# Reading side-chain swaps in a minibinder for a YpoC-like protein

The surface this binder covers is made of helices and loops, with aromatic rings, histidines and arginines lying close together. It belongs to a YpoC-like domain-containing protein from Evansella cellulosilytica, and the binder is a 68-residue minibinder with three helices.

Target sequence: MLVNKKLWKVPEAFVLSPFYGKGAEITISNDVDFVQGDLFHYDIRLALNCANNTEQPWDNLQTLILKVKNLWLNEGLPTLTQCFHERNRNKARPYMLYYLSLYIQTMIWLQERPVYTLNAIQEQLNHLPYAPMNIRERISFILNSPDHYHSFITLKQLFEESHKKWTIYLMKKN

Starting binder: NEKIRSNVGMVMPYLMRIMSKEDYDSDDIEEIIMSAEDLLDLLKDVDDEESKRLKRAVRALLKKYESQ

Backbone model:
């Protein structure tokens, strides 16, 4: 009964607290959508040479930003709102990490490339043409305390501001 | 240190804005409580006199609203 999923060492390029500690492992699956799986699953799968010819996030950038907006508005935002209403930081934390990782992925994927590394991620994000104001400090704040209420407020603002900037960026690209 | 001051600076203006409202609804009270808890966590290892005064004020605020 050996199955298709395997445990792999997370590459050093993706070791960043609070996402992955040194020596962390990830389950790689070949049959999940590019937004599914463990944190940064799509990008880590590519780095490990486990990728196949399935749909890339940047095959259609308009579809990508709508998919991410819908995941956030229909699932992430209501779930996290309820977690903090219940004052349940432990329940909120994995959702905060997932949606932060998805936010970072989307910001980078709009440049039509995977996340190659989380090293200096605040600087990488800050140099993007659609970066919101103060993104370096705002990302650092969330990374420091992902289960705090104000980290949720910051992430909510980042999604709201960034979706507008992504839309404008794609309009100008045409 | 500078990172702690920066993180407090992300929260303090938000809390002050809510508290300056003339009328609070129950959502405002929840936001006050959660922001105050965030501040206490951010300051837990800071012991200068200004931080001690702030912690005392924030604890008093929590005591006022948590008895609801």
């Amino acid at each position: 009964m050996l199955v298709n999923k395997k445990l792999w060492k997370v590459p050093e390029a993706f070791v960043l607290s609070p996402f992955y500690g040194k020596g962390a492992e990830i389950t790689i699956s070949n049959d999940v959508d590019f937004v599914q799986g463990d944190l940064f699953h799509y990008d880590i799968r590519l780095a490990l040479n486990c990728a196949n010819n399935t749909e890339q996030p940047w095959d259609n950038l308009q579809t990508l930003i709508l998919k991410v907006k819908n995941l956030w508005l229909n699932e992430g935002l209501p779930t996290l709102t309820q977690c903090f209403h219940e004052r349940n930081r432990n329940k909120a934390r994995p959702y905060m990490l997932y949606y932060l990782s998805l936010y970072i992925q989307t910001m980078i994927w709009l440049q039509e490339r995977p996340v190659y590394t989380l090293n200096a991620i605040q600087e990488q994000l800050n140099h993007l043409p659609y970066a919101p104001m103060n993104i370096r400090e705002r990302i650092s704040f969330i990374l420091n305390s992902p289960d705090h209420y104000h980290s949720f407020i910051t992430l909510k603002q980042l999604f709201e501001e960034s979706h507008k900037k992504w839309t404008i960026y794609l309009m100008k690209k045409n | 240190n500078e990172k702690i001051r920066s993180n407090v600076g992300m929260v303090m203006p938000y809390l002050m804005r809510i508290m300056s409202k003339e009328d609070y609804d129950s959502d405002d009270i929840e936001e006050i409580i959660m922001s105050a808890e965030d501040l206490l966590d951010l300051l837990k290892d800071v012991d200068d006199e200004e931080s001690k005064r702030l912690k005392r004020a924030v604890r008093a605020l929590l005591k006022k609203y948590e008895s609801q």

All structures and outcomes here are computer predictions, and none is a measurement.

The binder's first helix lies against the target's Arg138, Phe141, His150 and Ile153. Its second helix meets the target's Phe84, His85, Arg87, Arg89, His148 and Tyr149, and its third also reaches Arg87. Each design applies one or more swaps to the running best, initially the starting binder, and is compared with it.

## Design 1: E30P

The binder's Glu30, in the second helix, hydrogen-bonds to the target's His85. Is E30P predicted to strengthen or weaken binding?

Result: Neither; predicted binding stays about the same.

Pro30 has no lasting contact with the target, and the binder's Asp38 loses its salt bridge to the target's Arg89. Both links appear dispensable. Proline often disrupts helices, but may be tolerated this near the start of one. The starting binder remains the running best.

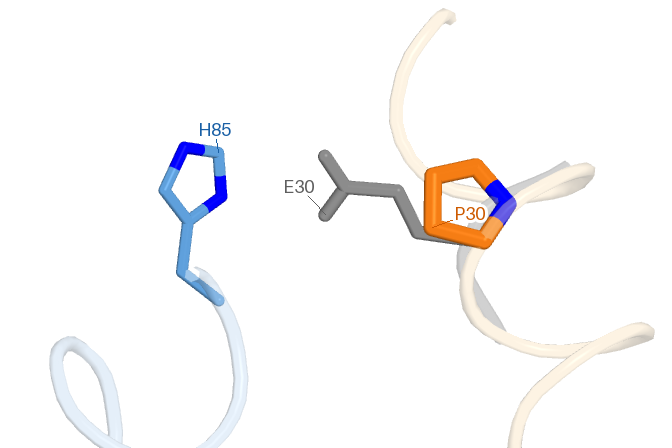
E30P is shown beside the target's His85, with the old side chain gray, the new one orange and target residues blue. Dashes in these pictures mark polar contacts in a single prediction; a bond that most other predictions lack is treated as absent in the text.

## Design 2: E31D + S35D

The binder's Glu31 packs against and hydrogen-bonds to the target's Tyr149, which Ser35, a turn later, only grazes. What is the impact of E31D + S35D on predicted binding strength?

Result: Predicted strength decreases sharply, and both swaps are dropped.

Asp31 keeps both interactions, while Asp35 brushes the target's Tyr149 and His150, so no lost contact explains the fall. Extra negative charge beside these rings may be costly, and aspartate is a poor helix former.

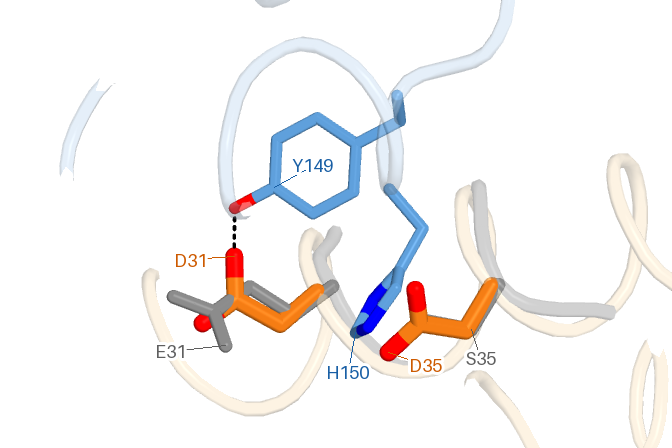
E31D + S35D is shown with the target's Tyr149 and His150.

## Design 3: N7Y + V11D + E30H

In the binder's first helix, Asn7 rests on the target's Phe141, and Val11 on Phe141 and His150. The binder's Glu30 bonds to His85. Would N7Y + V11D + E30H be expected to mature affinity?

Result: No, it greatly erodes predicted affinity, and the swaps are discarded.

Tyr7 finds no stable contact. Asp11 packs against and hydrogen-bonds to His150 but leaves Phe141, while His30 touches His85 and bonds to the backbone of the target's Phe84. Uncovering Phe141 and placing a charge nearby is a plausible cause, though no swap is tested alone.

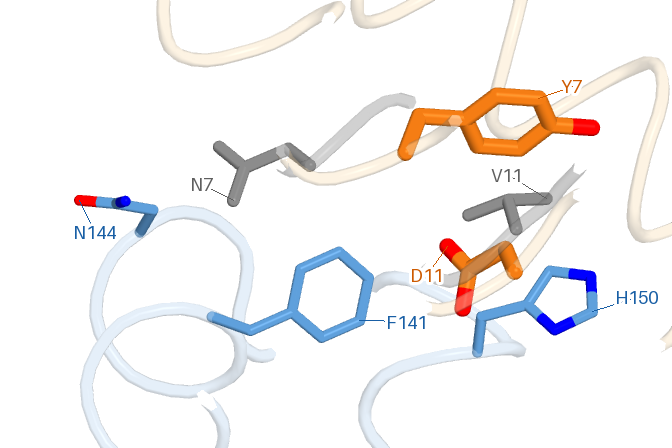
V11D and N7Y are shown with the target's Phe141, Asn144 and His150.

## Design 4: E37Y

The binder's Glu37, in the second helix, forms a salt bridge with the target's Arg87. Is predicted binding diminished in the E37Y variant?

Result: No, it is essentially undiminished, and the running best stays.

Tyr37 hardly reaches Arg87. The binder's Met34 also leaves that arginine, and Asp38 again loses its bridge to the target's Arg89. These charge pairs probably add little, as is common where water competes for them.

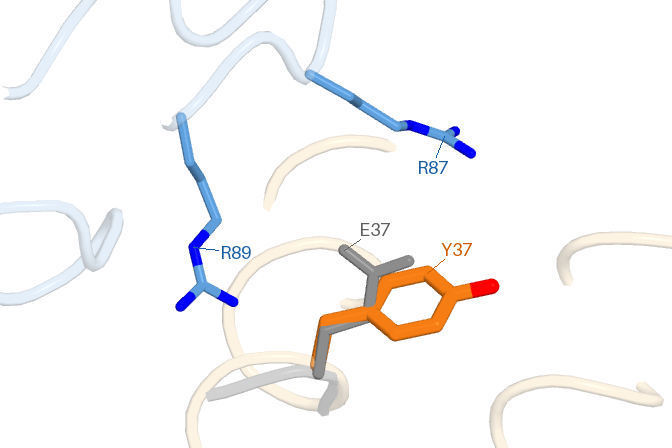
E37Y is shown with the target's Arg87 and Arg89.

## Design 5: E30K + E31Q + E66R

These binder glutamates each have a polar partner on the target: Glu30 has His85, Glu31 has Tyr149, and Glu66, in the third helix, has Arg87. May I ask whether E30K + E31Q + E66R is bad news for predicted binding?

Result: It is neither good nor bad in the model, and the swaps are not kept.

Lys30 loses touch with the target, Gln31 keeps only its packing on Tyr149, and Arg66 puts a like charge near Arg87. The binder's Tyr14 now packs against and hydrogen-bonds to Tyr149, which may compensate. These acids do not seem essential.

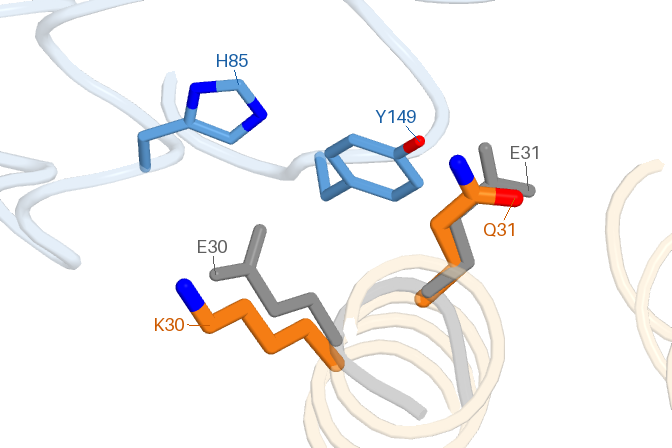
E31Q and E30K are shown with the target's His85 and Tyr149.

## Design 6: D38N

The binder's Asp38, midway along the second helix, forms a salt bridge with the target's Arg89. It also packs against the target's His148 and Tyr149 and hydrogen-bonds to the backbone of Tyr149 and His150. Is D38N predicted to strengthen or weaken binding?

Result: It is predicted to weaken it severely, and is dropped.

The model no longer places the binder reliably. Asparagine is nearly the same size, but trades an oxygen that accepts hydrogen bonds for a group that donates them. Since the Arg89 bridge has already proved expendable, the likelier loss is a carboxylate that receives bonds from the target's backbone NH groups.

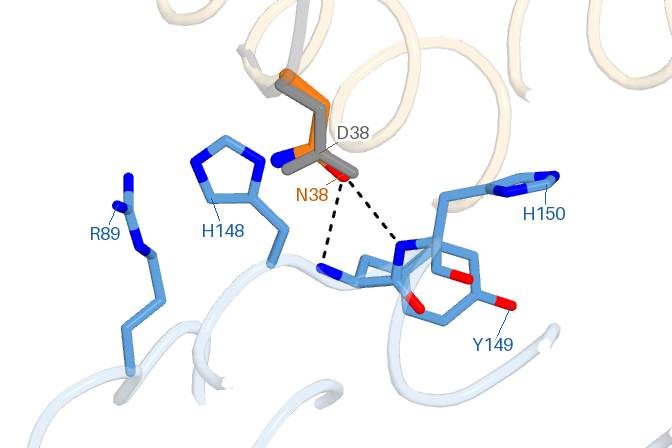
D38N is shown with the target's Arg89, His148, Tyr149 and His150.

## Design 7: I33Q + D38H

The binder's Ile33 skims the target's Arg87, and Asp38 holds the backbone of the target's Tyr149 and His150. What is the impact of I33Q + D38H on predicted binding strength?

Result: Predicted strength falls steeply, and neither swap is kept.

The pose is too uncertain to read contacts from. A histidine ring cannot mimic a compact carboxylate, so D38H is the likelier cause, though I33Q may contribute.

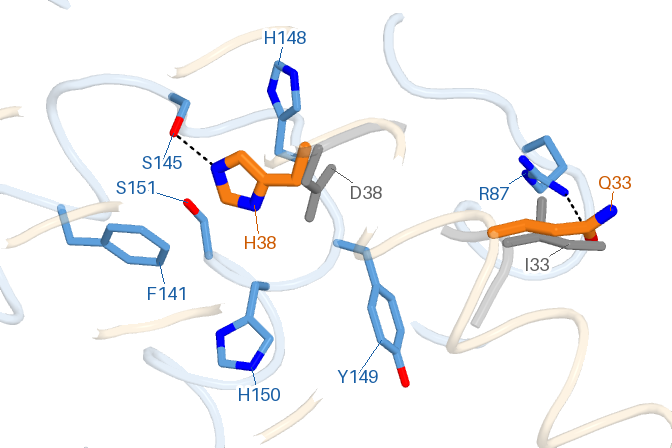
D38H + I33Q is shown with target residues including Arg87, His148, Tyr149 and His150.

## Design 8: D38W

The binder's Asp38 nestles against the target's His148 and Tyr149, bonding to the backbone there. Would the much larger side chain of D38W be expected to mature affinity?

Result: No, predicted affinity erodes badly, and the running best stays.

No trustworthy pose emerges. Tryptophan offers more surface for packing, but cannot accept those backbone bonds and probably crowds the site.

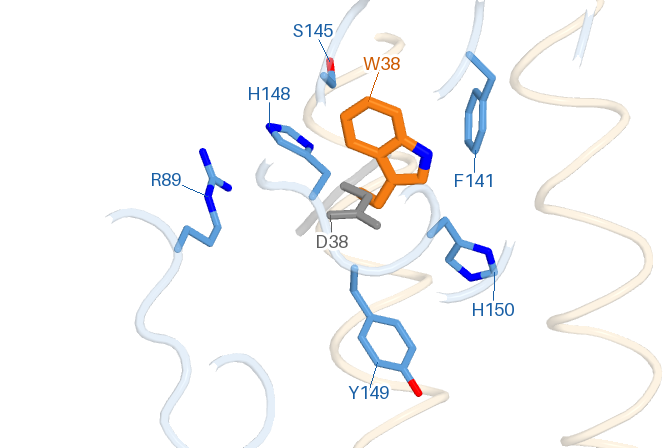
D38W is shown with target residues including Arg89, His148, Tyr149 and His150.

## Design 9: N7M

The binder's Asn7 lays a short polar side chain against the target's Phe141. Is predicted binding diminished in the N7M variant?

Result: No, it is greatly enhanced, and this design becomes the running best.

Met7 packs against both Phe141 and the target's Asn144. A flexible, nonpolar chain probably covers the ring better than an amide does, and methionine also favors helices. Tyr7 failed to settle here in Design 3, albeit alongside other swaps, so size alone may not suffice.

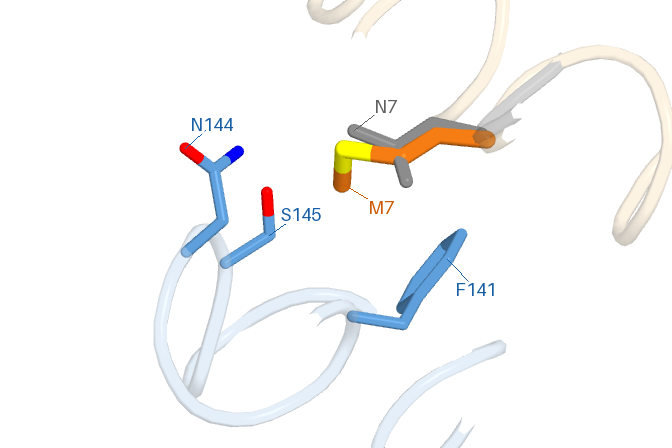
N7M is shown with the target's Phe141, Asn144 and Ser145.

## Design 10: S6R + M34L

The binder's Ser6, in the first helix, has no regular target partner, while Met34 lies against the target's Phe84 and Tyr149. May I ask whether S6R + M34L is bad news for predicted binding?

Result: No, it is good news in the model, and both swaps join N7M in the running best.

Arg6 stays clear of the target, and Leu34 touches the same rings. The binder's Met10 and Leu42 actually lose contact with the target's Glu137 and Phe141, respectively, so the contacts do not explain the gain. Leucine may fit more snugly, or arginine may steady the helix.

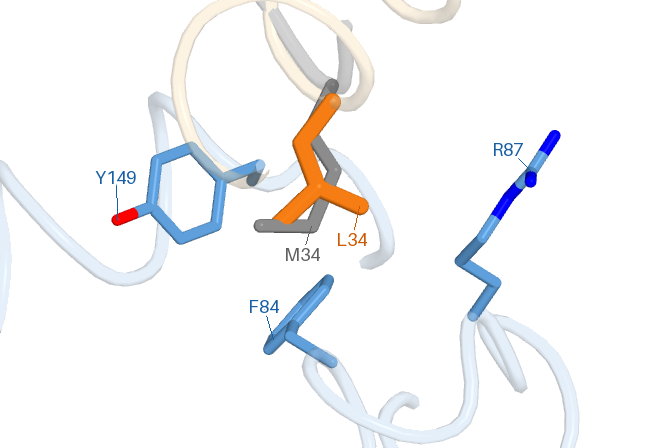
M34L is shown with the target's Phe84, Arg87 and Tyr149.

## Design 11: M10I + I33N

The binder's Met10 packs against the target's Arg138 and Phe141, and Ile33 just brushes Arg87. Is M10I + I33N predicted to strengthen or weaken binding?

Result: It is predicted to weaken it substantially, and both swaps are dropped.

Ile10 touches the target's Phe141 and His150 but not Arg138, while Asn33 remains marginal. The binder's Leu34 shifts from the target's Phe84 to Arg87, and Glu66 loses its salt bridge. Shorter, branched isoleucine may seat the binder differently, or asparagine may unsettle the second helix.

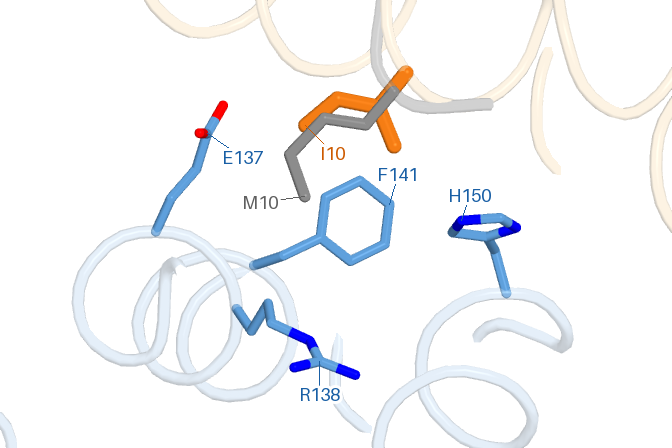
M10I is shown with the target's Glu137, Arg138, Phe141 and His150.

## Design 12: L42T + E66D

The binder's Leu42, late in the second helix, rests on the target's His148, and Glu66 pairs with Arg87. What is the impact of L42T + E66D on predicted binding strength?

Result: Predicted strength is about unaffected, and the running best stays.

Thr42 only grazes His148, while Asp66 keeps the salt bridge. The binder's Ser35 gains a hydrogen bond to the target's His150, and Tyr14 slips off Ile153. Leucine's packing here seems modest in value or easily offset.

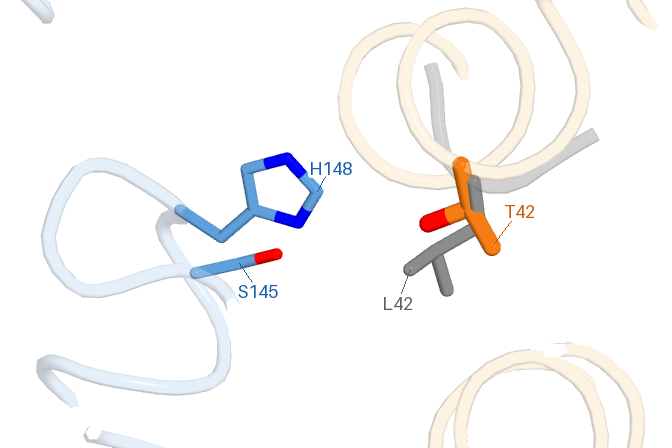
L42T is shown with the target's Ser145 and His148.

## Design 13: K3R + E30M + L42G

The binder's Lys3, early in the first helix, skims the target's Asn144. The binder's Glu30 touches and bonds to His85, and Leu42 rests on His148. Would K3R + E30M + L42G be expected to mature affinity?

Result: No, predicted affinity stays roughly flat, and none is carried forward.

Arg3 packs against Asn144, while Met30 and Gly42 make only glancing contact. The binder's Arg6 reaches the target's Glu137, but Met7 leaves Asn144 and Val11 leaves Phe141. Gains and losses may cancel, and positions 30 and 42 again look tolerant.

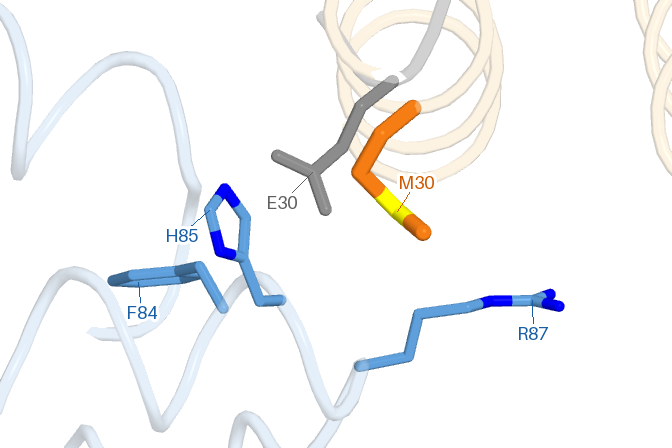
E30M is shown with the target's Phe84, His85 and Arg87.

## Design 14: K3Y + D38T

The binder's Lys3 lies just within reach of the target's Asn144. In the running best, Asp38 has no bridge to the target's Arg89 but retains its packing and backbone bonds. Is predicted binding diminished in the K3Y + D38T variant?

Result: Yes, it is heavily diminished, and the swaps are discarded.

The model cannot settle on a pose. Threonine's hydroxyl is probably a poor substitute for the carboxylate, although K3Y's share is unknown.

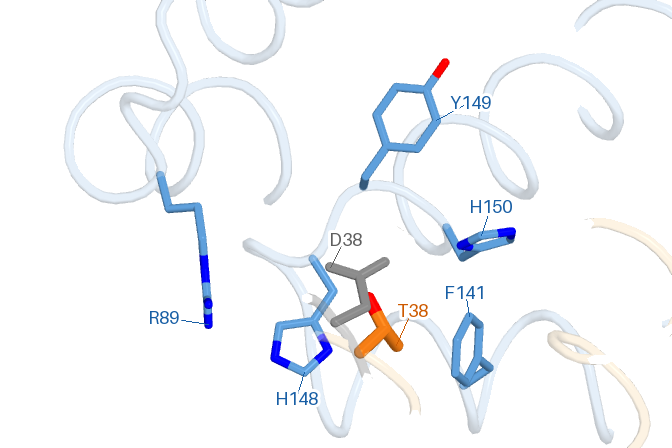
D38T is shown with the target's Arg89, Phe141, His148, Tyr149 and His150.

## Design 15: Y14W + E31T + L34I

The binder's Tyr14 packs against the target's His150 and Ile153. Its Glu31 touches and bonds to Tyr149, and Leu34 contacts Phe84 and Tyr149. May I ask whether Y14W + E31T + L34I is bad news for predicted binding?

Result: Yes, it is very bad news in the model, and the running best stays.

All keep their packing partners, and Asp38 even regains the target's Arg89. Thr31 loses the hydrogen bond, but so did Gln31 without evident cost, so the contacts explain little. Threonine and isoleucine branch near the backbone and may strain the helix, or tryptophan may be too bulky.

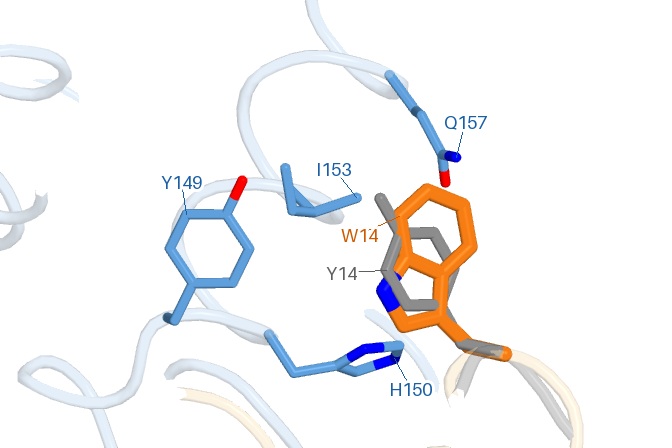
Y14W is shown with the target's Tyr149, His150, Ile153 and Gln157.

## Design 16: Y14L + E30H + D38Q

The binder's Tyr14 covers the target's His150 and Ile153, its Glu30 meets His85, and its Asp38 holds the backbone of Tyr149 and His150. Is Y14L + E30H + D38Q predicted to strengthen or weaken binding?

Result: It is predicted to weaken it drastically, and all are dropped.

The binder's placement is again unreliable. Glutamine is longer than aspartate and uncharged, so D38Q could account for this, leaving little to learn about the other swaps.

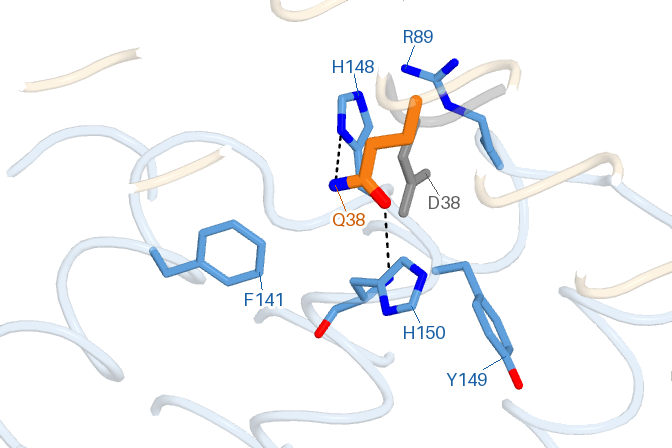
D38Q is shown with the target's Arg89, Phe141, His148, Tyr149 and His150.

## Design 17: Y14R + S35L + Y65H

The binder's Tyr14 lies on the target's His150 and Ile153, and Ser35 grazes Tyr149. Tyr65, in the binder's third helix, has no persistent target contact. What is the impact of Y14R + S35L + Y65H on predicted binding strength?

Result: Predicted strength increases, and this design becomes the running best.

Arg14 keeps only the Ile153 contact, Leu35 packs against Tyr149, and His65 stays off the target. The binder's Met10 regains the target's Glu137, and Leu42 regains Phe141. Nonpolar cover for Tyr149 is a plausible benefit, consistent with the poor showing of the Asp35 design, but no swap can take sole credit.

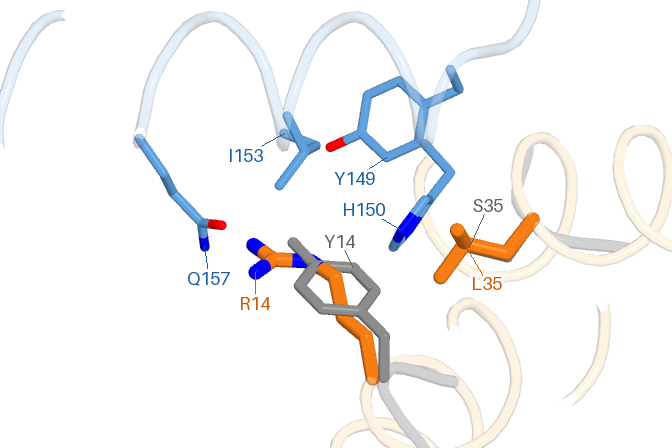
Y14R and S35L are shown with the target's Tyr149, His150, Ile153 and Gln157.

## What this target wants from a binder

The best design overall carries S6R + N7M + Y14R + M34L + S35L + Y65H. Its interface is modelled confidently, and it is predicted to bind far better than the start.

Final binder: NEKIRRMVGMVMPRLMRIMSKEDYDSDDIEEIILLAEDLLDLLKDVDDEESKRLKRAVRALLKKHESQ

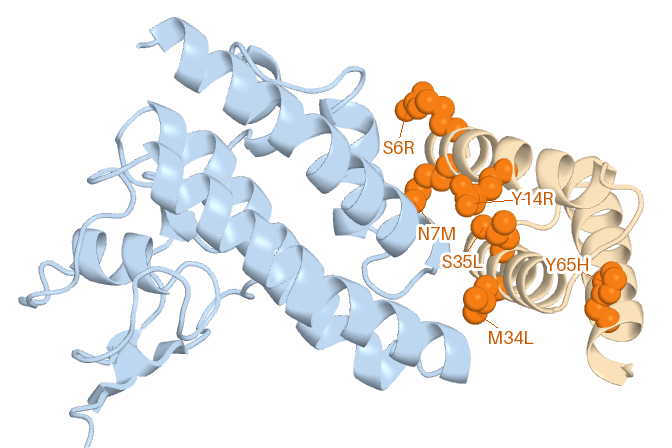
The final complex shows the target in pale blue and the binder in pale orange, with side chains that differ from the start as orange spheres.

Above all, the predictions favor keeping the binder's Asp38, bonded to the backbone of the target's Tyr149 and His150. Every design that replaces it loses a reliable pose, even with asparagine as the only swap.

Around that anchor, they favor nonpolar side chains on the target's aromatic rings. The binder's Met7, Met10 and Val11 cover Phe141, with N7M the only gain traced to a single swap. Its Leu34 lies against Phe84 and Tyr149, and Leu35 against Tyr149, though both arrive with other swaps. Position 14 reaches the target's Ile153 and need not be aromatic.

Binder positions 30, 37, 42 and 66 look forgiving, and salt bridges to the target's Arg87 and Arg89 seem to matter little. The predictions argue against replacing Asp38 and, less firmly because the swaps come in groups, against aspartate at 11 or 35, shorter side chains at 31, and isoleucine at 10 or 34.